# Reading a nanobody interface with nuclear transport factor 2

The starting design was a nanobody set against nuclear transport factor 2 from Anaeramoeba flamelloides.

Target sequence: MTDFEEIGKEFLSFYYDTFDNNREGLADLYQEESMLTYNGEQFKGQESILKKLTGLQFESIQHQLNDYQSHPSLQDSVLVSACGTIFIDKNENGINFSQVFLLAPVQGSNSYFIYNDIFSLNLN

Starting nanobody: DVQLVESGGGLVQPGGSLRLSCAASESIASINYLAWYRQGPGEQRELVAVINRGGSTIYADSVKGRFTISRDNAKNMVYLLMSNLRPEDTAVYYCNRFLGRPWGQGTQVTVSS

Here is the predicted structure of the unmutated complex.
């Protein structure tokens, strides 16, 4: 497994497990320059993004990942694409989703943060 | 960037306990996510536990209830307390920032009767 593939896998596992169990735990993955598009609506900065994610209306959620891809990208970033199914409030009828992350190096560090995040529900 | 050095590995019997240590060369107080990973013989490296700056933790399913990650910012230390150890826990254990590179030397844990 290459380094960018390993980083993508590690990131996605942590992201969805944390999202499904403790969304506030995602806060430090986003920074002021981070941008989220959530079903076409745009949010910029850690505070705005976390307000959106923690404000989503459901009692429970589970992301089931079906497939993912990782590429090295410009300026030592890692592009990560994921698709899967979301089960909301234990509804057995899931909703397909796709999500793309651009992971940028943390300046002065050998680690990453979410620079871009594009989430889409794949509805009829 | 901070250097992180693992220690405390060894040979233990099944059901035993062991505490791994990770010493940082600089302050870890500002590091958002610190993690332990492991790599067993012939296996891919896997995430074992993560602890954030506020002390919240996430564990791999295979170690939940048996392992505890902690951080001591005053001593610049990260710990992994392993209890009820199983042969499957045999691995080289690595400490790093979450998604960090490069990897250190690691510390070997061998669980064998």
């Amino acid at each position: 497994m290459t380094d960018f593939e390993e980083i993508g896998k590690e990131f996605l596992s942590f992201y969805y497990d944390t999202f499904d169990n403790n969304r506030e735990g995602l806060a430090d993955l986003y920074q002021e320059e981070s941008m989220l598009t959530y079903n076409g609506e745009q949010f910029k900065g850690q505070e705005s993004i976390l307000k959106k994610l923690t404000g989503l209306q459901f009692e429970s959620i589970q992301h089931q990942l079906n497939d993912y891809q990782s590429h090295p990208s410009l300026q030592d970033s890692v592009l990560v694409s994921a698709c899967g199914t979301i089960f909301i409030d234990k509804n057995e009828n899931g909703i397909n989703f796709s999500q793309v992350f651009l992971l940028a190096p943390v300046q002065g560090s050998n680690s990453y943060f979410i620079y871009n995040d594009i989430f889409s529900l794949n509805l009829n | 960037d901070v250097q992180l050095v693992e220690s405390g590995g060894g040979l233990v019997q099944p059901g035993g306990s062991l505490r791994l240590s990770c010493a940082a060369s600089e302050s870890i107080a500002s590091i958002n996510y610190l993690a332990w990973y492991r790599q067993g013989p012939g296996e891919q490296r896997e995430l074992v536990a993560v602890i954030n700056r506020g002390g919240s933790t996430i564990y791999a399913d295979s170690v939940k209830g048996r392992f505890t990650i902690s951080r001591d910012n005053a001593k610049n230390m990260v710990y992994l307390l392993m209890s009820n150890l199983r042969p499957e826990d045999t691995a080289v254990y690595y400490c790093n920032r979450f998604l960090g590179r490069p990897w250190g030397q690691g510390t070997q844990v061998t669980v064998s009767s």

Residues are numbered sequentially along each chain, not by an antibody convention. All structures and binding outcomes here were computed, not measured.

The binder lay across a largely helical surface. Its Y33, V50, I58 and F98 gathered around target F14, while its L99 rested against target I7, E10, F11 and Y112. Binder R101 paired with the acidic target residues D3, E6 and E10, and CDR3 also followed the target's S109–S111 loop.

Each variant was made from, and compared with, the best design so far, called the reference.

## 1. Positions 33 and 97

The first variant combined Y to G at position 33 in CDR1 with R to S at position 97 in CDR3. Y33 had touched target F14, D28 and L29 and hydrogen-bonded to the backbone of G25 and D28. R97 had contacted target S109 and S111.

Compared with the reference, the variant showed a predicted loss of affinity. No reliable pose emerged. Both mutations removed large interface side chains, so neither could be singled out.

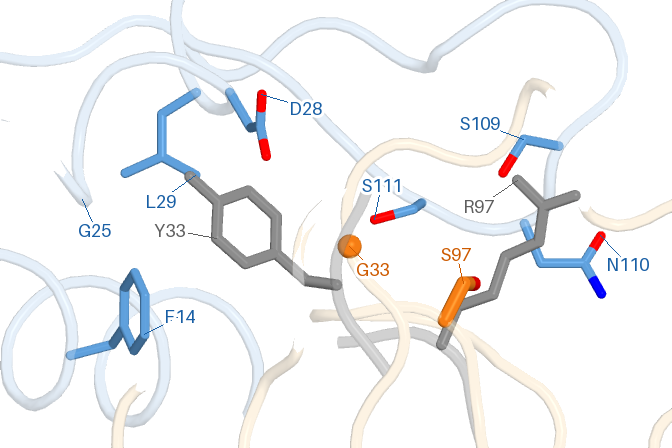
Y to G at position 33 and R to S at position 97 near target F14, D28 and S109, with old side chains gray, new ones orange and target residues blue. The close-ups each come from a single predicted structure, whose polar contacts are dashed; the text goes by what most predictions agree on, which may be fewer bonds.

## 2. Position 99

Next came L to F at position 99 in CDR3, where leucine had nestled among target I7, E10, F11 and Y112.

The mutation likely made a looser binder, and its placement was uncertain. Both residues are hydrophobic, but a rigid ring may not fit where a branched chain did.

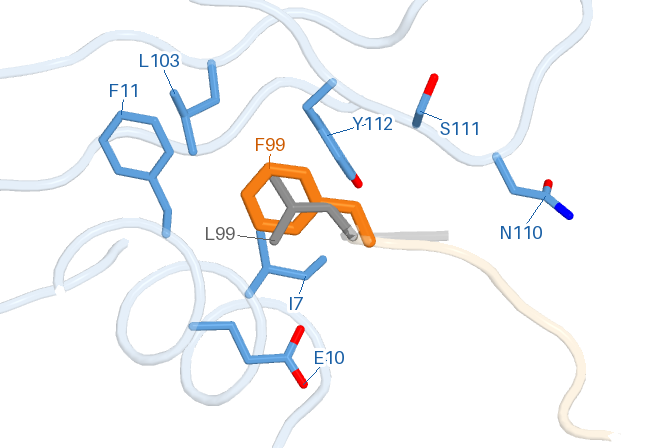
L to F at position 99, with target I7, E10, F11 and Y112.

## 3. Position 33

Y to L at position 33 replaced the tyrosine that bridged target F14 and the backbone around G25 and D28.

The expectation was weaker binding. The complex could not be modelled confidently. Leucine lacks both the ring and the hydroxyl, and either could have mattered.

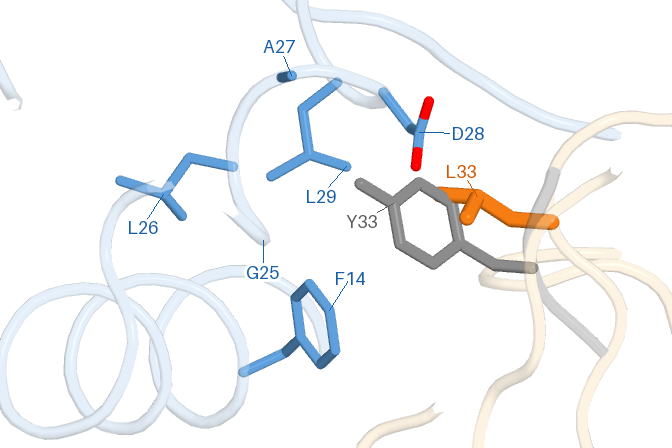
Y to L at position 33, with target F14, G25, D28 and L29.

## 4. Position 58

I to T at position 58 changed a CDR2 residue that had leaned on target F14.

This variant showed a large predicted gain in affinity and became the reference. T58 kept the F14 contact, reached target D17 and hydrogen-bonded to target T18, while binder K64 gained a salt bridge with D17. Threonine branches like isoleucine but carries a hydroxyl, which plausibly suited the border between an aromatic patch and polar residues.

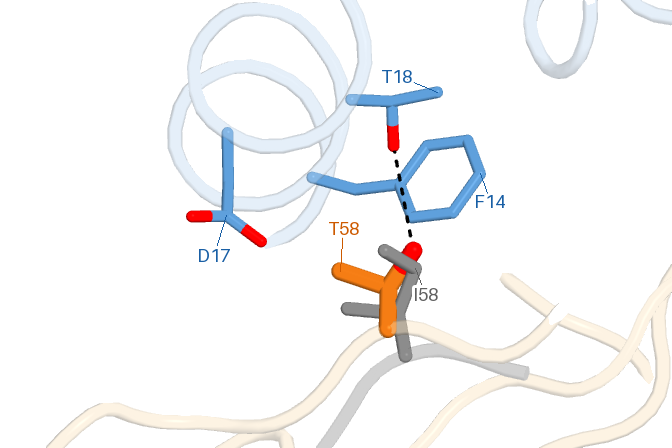
I to T at position 58, with target F14, D17 and T18.

## 5. Position 33

Y to R at position 33 replaced a tyrosine whose hydrogen bonds now reached the backbone of target L29 as well as G25 and D28.

The mutation likely loosened binding. R33 still touched target F14 and L29 and formed a salt bridge with D28, but the backbone hydrogen bonds vanished, as did the bond from binder T58 to target T18. Charge pairing apparently could not replace the tyrosine's fit.

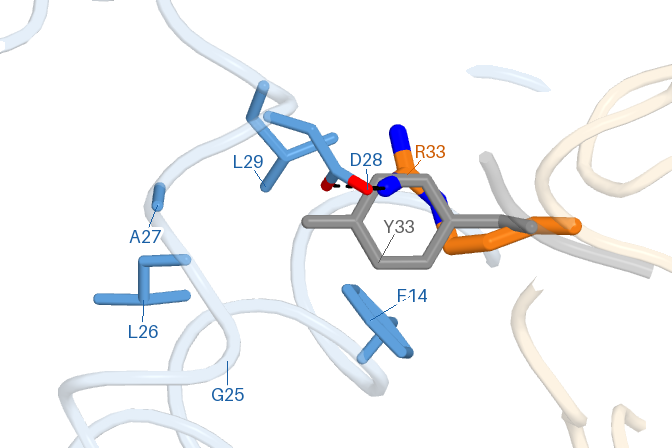
Y to R at position 33, with target F14, G25, D28 and L29.

## 6. Position 33

Y to V at position 33 put a small, branched residue where tyrosine had met target F14, G25, D28 and L29.

Binding was expected to weaken greatly, and no dependable pose was found. Valine was probably too short to span the site, and its side chain cannot hydrogen-bond.

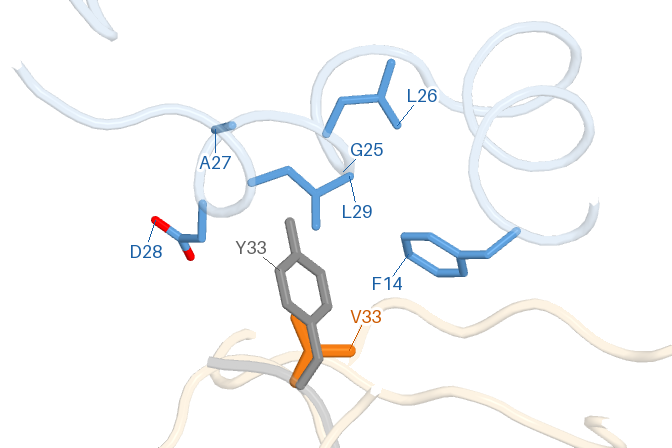
Y to V at position 33, laid onto the reference pose beside target F14, G25, D28 and L29.

## 7. Positions 32 and 52

This variant joined N to P at position 32 in CDR1 with N to D at position 52 in CDR2. N32 had rested against target D28, and N52 had only grazed target G25.

Predicted affinity rose greatly, and both mutations passed into the reference. The new residues kept the same contacts. Elsewhere, binder D61 no longer sat near the like-charged target D17, although binder T58 lost its hydrogen bond to target T18. Less repulsion or a proline-stiffened CDR1 may have helped, but the contacts did not settle the cause or which mutation mattered.

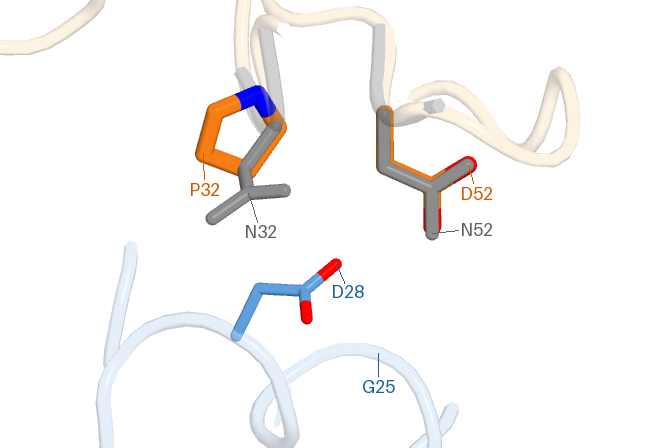
N to P at position 32 and N to D at position 52, with target G25 and D28.

## 8. Position 99

L to Y at position 99 placed a ring and a hydroxyl where leucine had met target I7, E10, F11 and Y112.

The result was likely a much looser binder, with no trustworthy pose. As with phenylalanine, the ring may have been the wrong shape for this site.

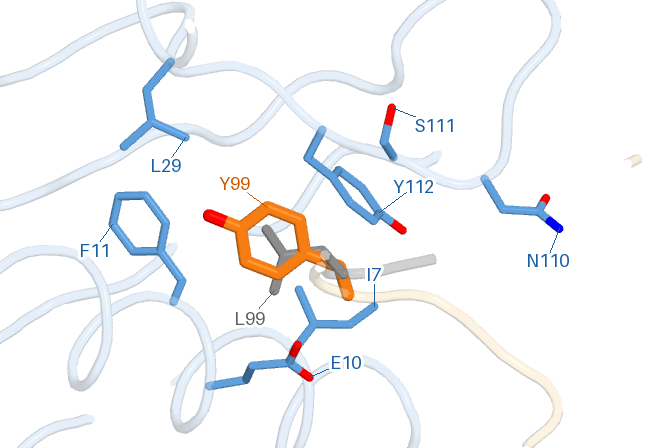
L to Y at position 99, with target I7, E10, F11 and Y112.

## 9. Position 102

P to K at position 102 altered a CDR3 residue that had just brushed target N110.

The mutation was expected to strengthen binding, and the variant became the reference. K102 lay against N110 and hydrogen-bonded to it through its own backbone. Binder N96 and R97 also engaged N110, though binder R101 lost its salt bridge with target D3. Unlike proline, lysine has a backbone NH and allows more flexibility, which may have mattered more than its charge.

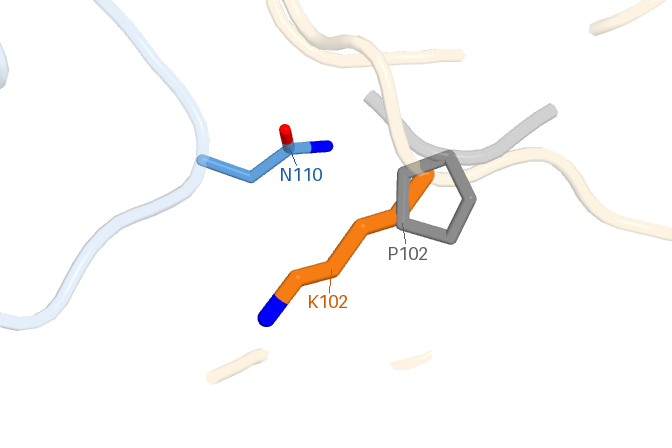
P to K at position 102, with target N110.

## 10. Position 33

Y to P at position 33 replaced the tyrosine touching target F14, D28 and L29 and bonding to the nearby backbone.

The variant showed a large predicted loss of affinity. P33 touched only target D28, and binder D52 now lay near that like charge. Proline probably lacked the reach to cover the site.

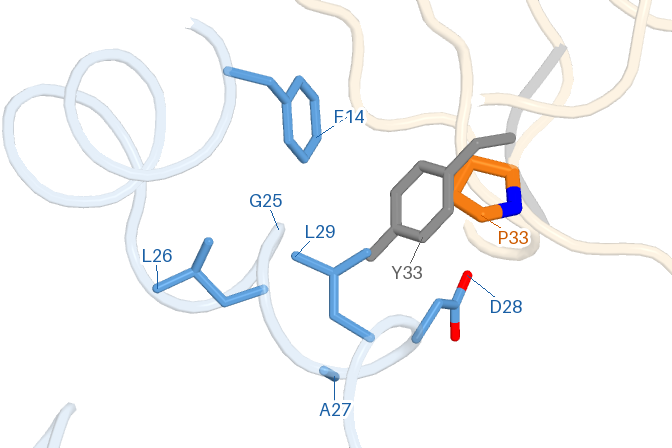
Y to P at position 33, with target F14, G25, D28 and L29.

## 11. Positions 33 and 99

Y to F at position 33 came with L to T at position 99. Y33 had bonded to the target backbone beside F14, while L99 had sat among target I7, E10, F11 and Y112.

Together they likely made a far looser binder, whose position could not be resolved. One removed a hydroxyl and the other shrank a hydrophobic contact, so this was no clean test of either.

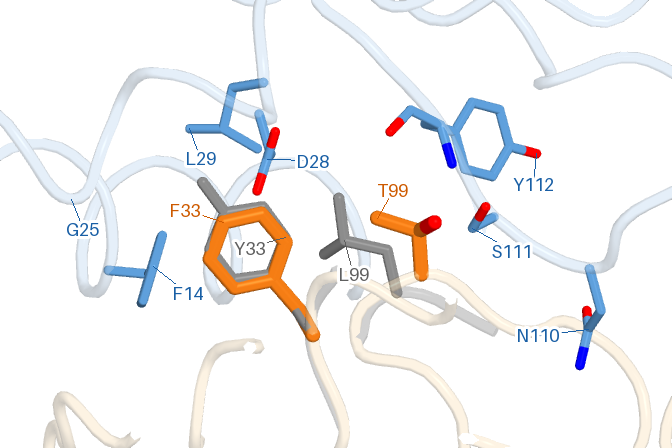
Y to F at position 33 and L to T at position 99, laid onto the reference pose beside target F14, D28 and Y112.

## 12. Positions 50 and 101

V to F at position 50 in CDR2 accompanied R to F at position 101 in CDR3. V50 had touched target F14. R101 had contacted target D3, I7 and N110 and formed a salt bridge with E10.

The expectation was much weaker binding, with no convincing pose. Crowding near F14, loss of the positive charge, or both could have been responsible.

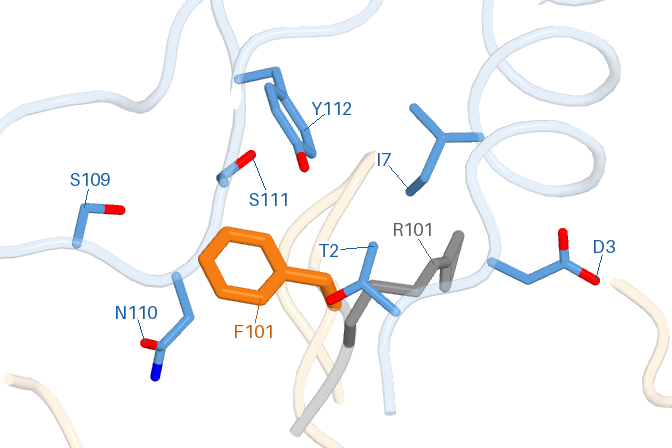
R to F at position 101, with target D3, I7 and N110.

## 13. Positions 32 and 99

This variant paired P to Y at position 32 with L to P at position 99. P32 had touched target D28, and L99 had occupied the site around target I7 and F11.

Predicted affinity fell sharply. Y32 still met D28. P99 touched target L29 and Y112, with a backbone hydrogen bond to the latter, but left I7, E10 and F11. Binder R45 gained a salt bridge with target D3, while binder Y37 lost its bond to target E10. The interface appeared to have shifted, through either mutation or both.

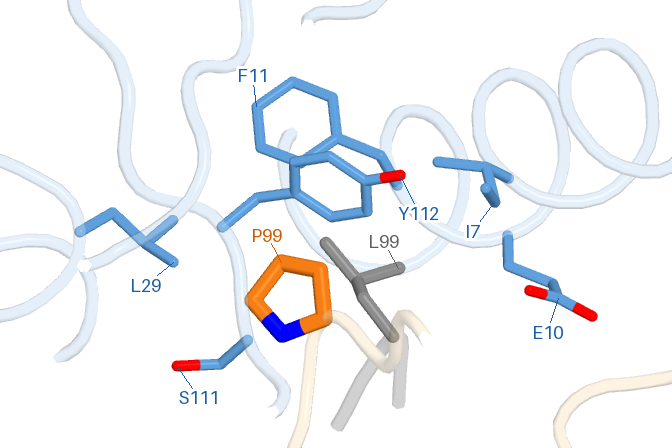
L to P at position 99, with target I7, F11, L29 and Y112.

## 14. Position 98

F to V at position 98 changed a CDR3 ring that had lain against target E10 and F14.

The mutation likely loosened binding greatly. V98 kept the F14 contact and made a backbone hydrogen bond to target S111, but no longer touched E10. The smaller side chain probably covered too little of the helix.

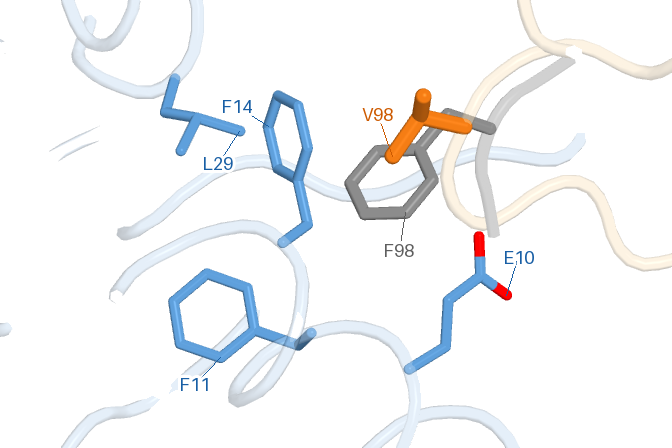
F to V at position 98, with target E10, F11, F14 and L29.

## 15. Position 56

S to A at position 56 removed a CDR2 hydroxyl from a residue that had scarcely met target N22.

Binding was expected to stay about the same, and the reference was kept. A56 remained peripheral, which probably explained the tolerance. Binder R53 lost its salt bridge with target D28 at no evident cost.

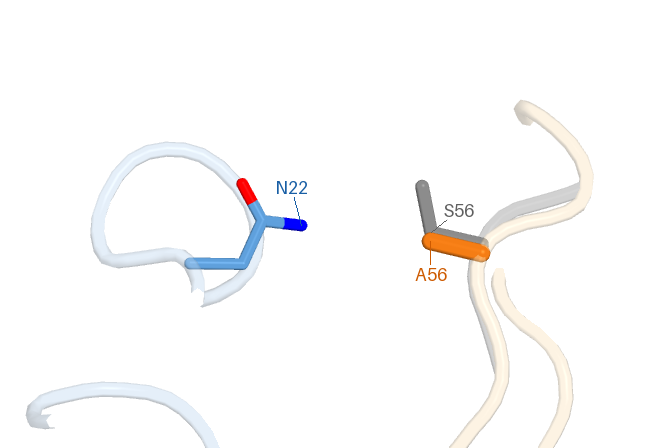
S to A at position 56, with target N22.

## 16. Positions 33 and 101

Y to M at position 33 was combined with R to Y at position 101. Y33 had bonded to the backbone of target G25, D28 and L29, and R101 had paired with target E10.

The variant showed a large predicted drop in affinity. M33 still touched target F14, D28 and L29 but made no hydrogen bonds. Y101 engaged target S109, N110 and Y112, abandoning D3, I7 and E10. Each mutation gave up polar contacts, and either could explain the loss.

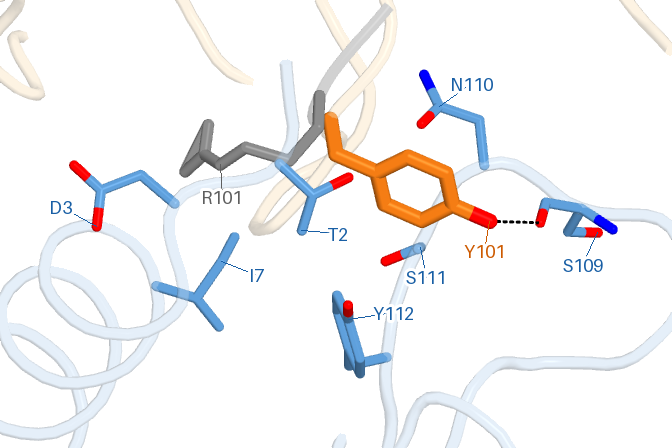
R to Y at position 101, with target D3, I7, S109, N110 and Y112.

## 17. Position 98

F to L at position 98 exchanged the ring against target E10 and F14 for a branched chain.

The result was likely a much looser binder. Like valine, L98 kept target F14 and gained a backbone bond to S111 while losing E10. Hydrophobicity alone seemed insufficient, suggesting a need for the ring's broad, flat face.

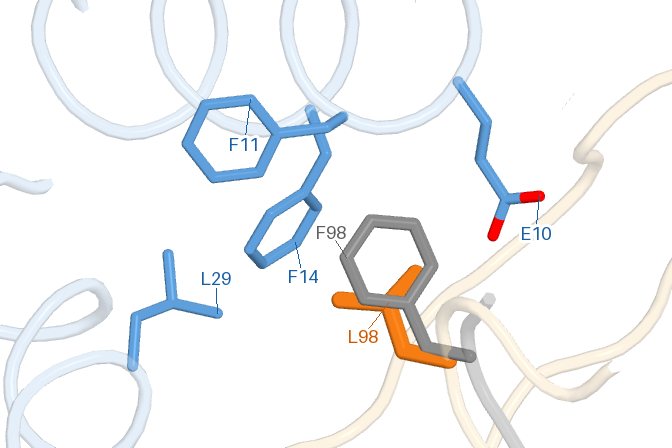
F to L at position 98, with target E10, F11, F14 and L29.

## 18. Position 33

Y to K at position 33 put a flexible, positive chain where tyrosine had met target F14, G25, D28 and L29.

Binding was expected to weaken greatly. Yet K33 touched target F14, D28 and L29, hydrogen-bonded to the G25 backbone and formed a salt bridge with D28. It lost the backbone bonds to D28 and L29, and binder N96 and R97 let go of target N110. As with arginine, charge seemed a poor substitute for a rigid, hydroxyl-tipped ring.

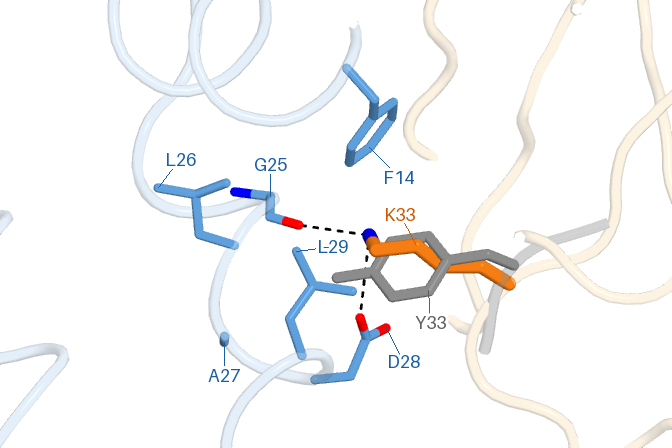
Y to K at position 33, with target F14, G25, D28 and L29.

## 19. Positions 53 and 97

R to W at position 53 in CDR2 came with R to E at position 97. R53 had formed a salt bridge with target D28, and R97 had lain along target S109, N110 and S111.

Predicted affinity fell steeply. W53 merely touched D28, while E97 hydrogen-bonded to S109 but lost the wider loop contact. Removing two positive charges and adding a negative one may have been unfavorable near an acidic target, though the mutations' effects could not be separated.

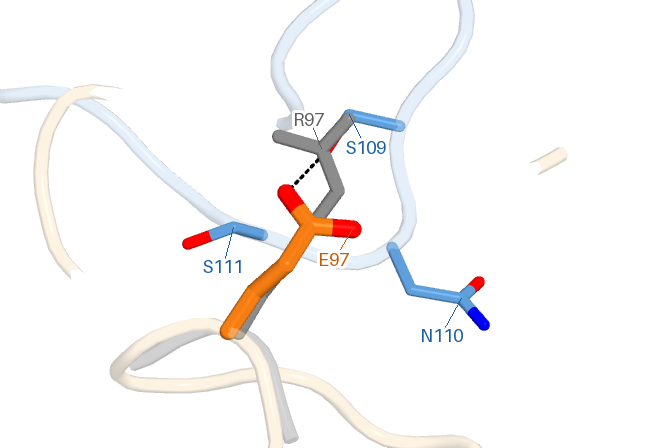
R to E at position 97, with target S109, N110 and S111.

## What this target wants from a binder

The best design was variant 9, which carried N to P at position 32, N to D at position 52, I to T at position 58 and P to K at position 102. It had a confidently modelled interface and was predicted to bind far better than the start.

Final nanobody: DVQLVESGGGLVQPGGSLRLSCAASESIASIPYLAWYRQGPGEQRELVAVIDRGGSTTYADSVKGRFTISRDNAKNMVYLLMSNLRPEDTAVYYCNRFLGRKWGQGTQVTVSS

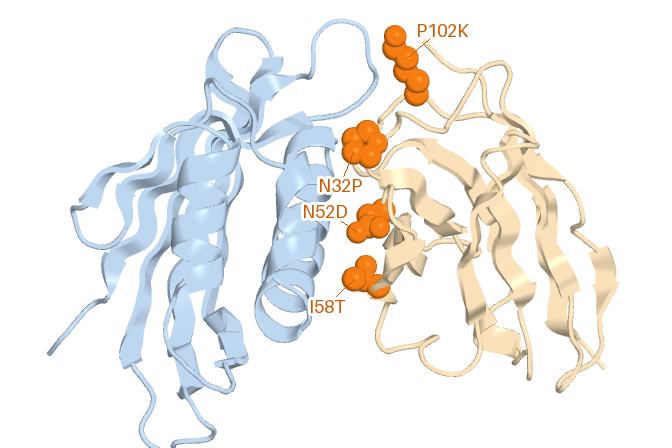
The whole final complex, with the target pale blue, the binder pale orange and side chains that differ from the start as orange spheres.

The predictions favored keeping the binder's core intact. Position 33 wanted tyrosine, touching target F14 and bonding to the backbone of G25, D28 and L29. Position 98 wanted phenylalanine across target E10 and F14, and position 99 wanted leucine among target I7, F11 and Y112. Keeping binder V50, R53, R97 and R101 also looked prudent, although these were changed only in pairs.

The predicted gains lay around that core: a small polar residue at 58 near target D17, lysine in place of proline at 102 beside target N110, and P32 together with D52. The predictions argued against aliphatic, charged or proline replacements at 33, smaller aliphatic chains at 98 and aromatic rings at 99. They also cautioned against trading a well-fitted side chain for a new salt bridge.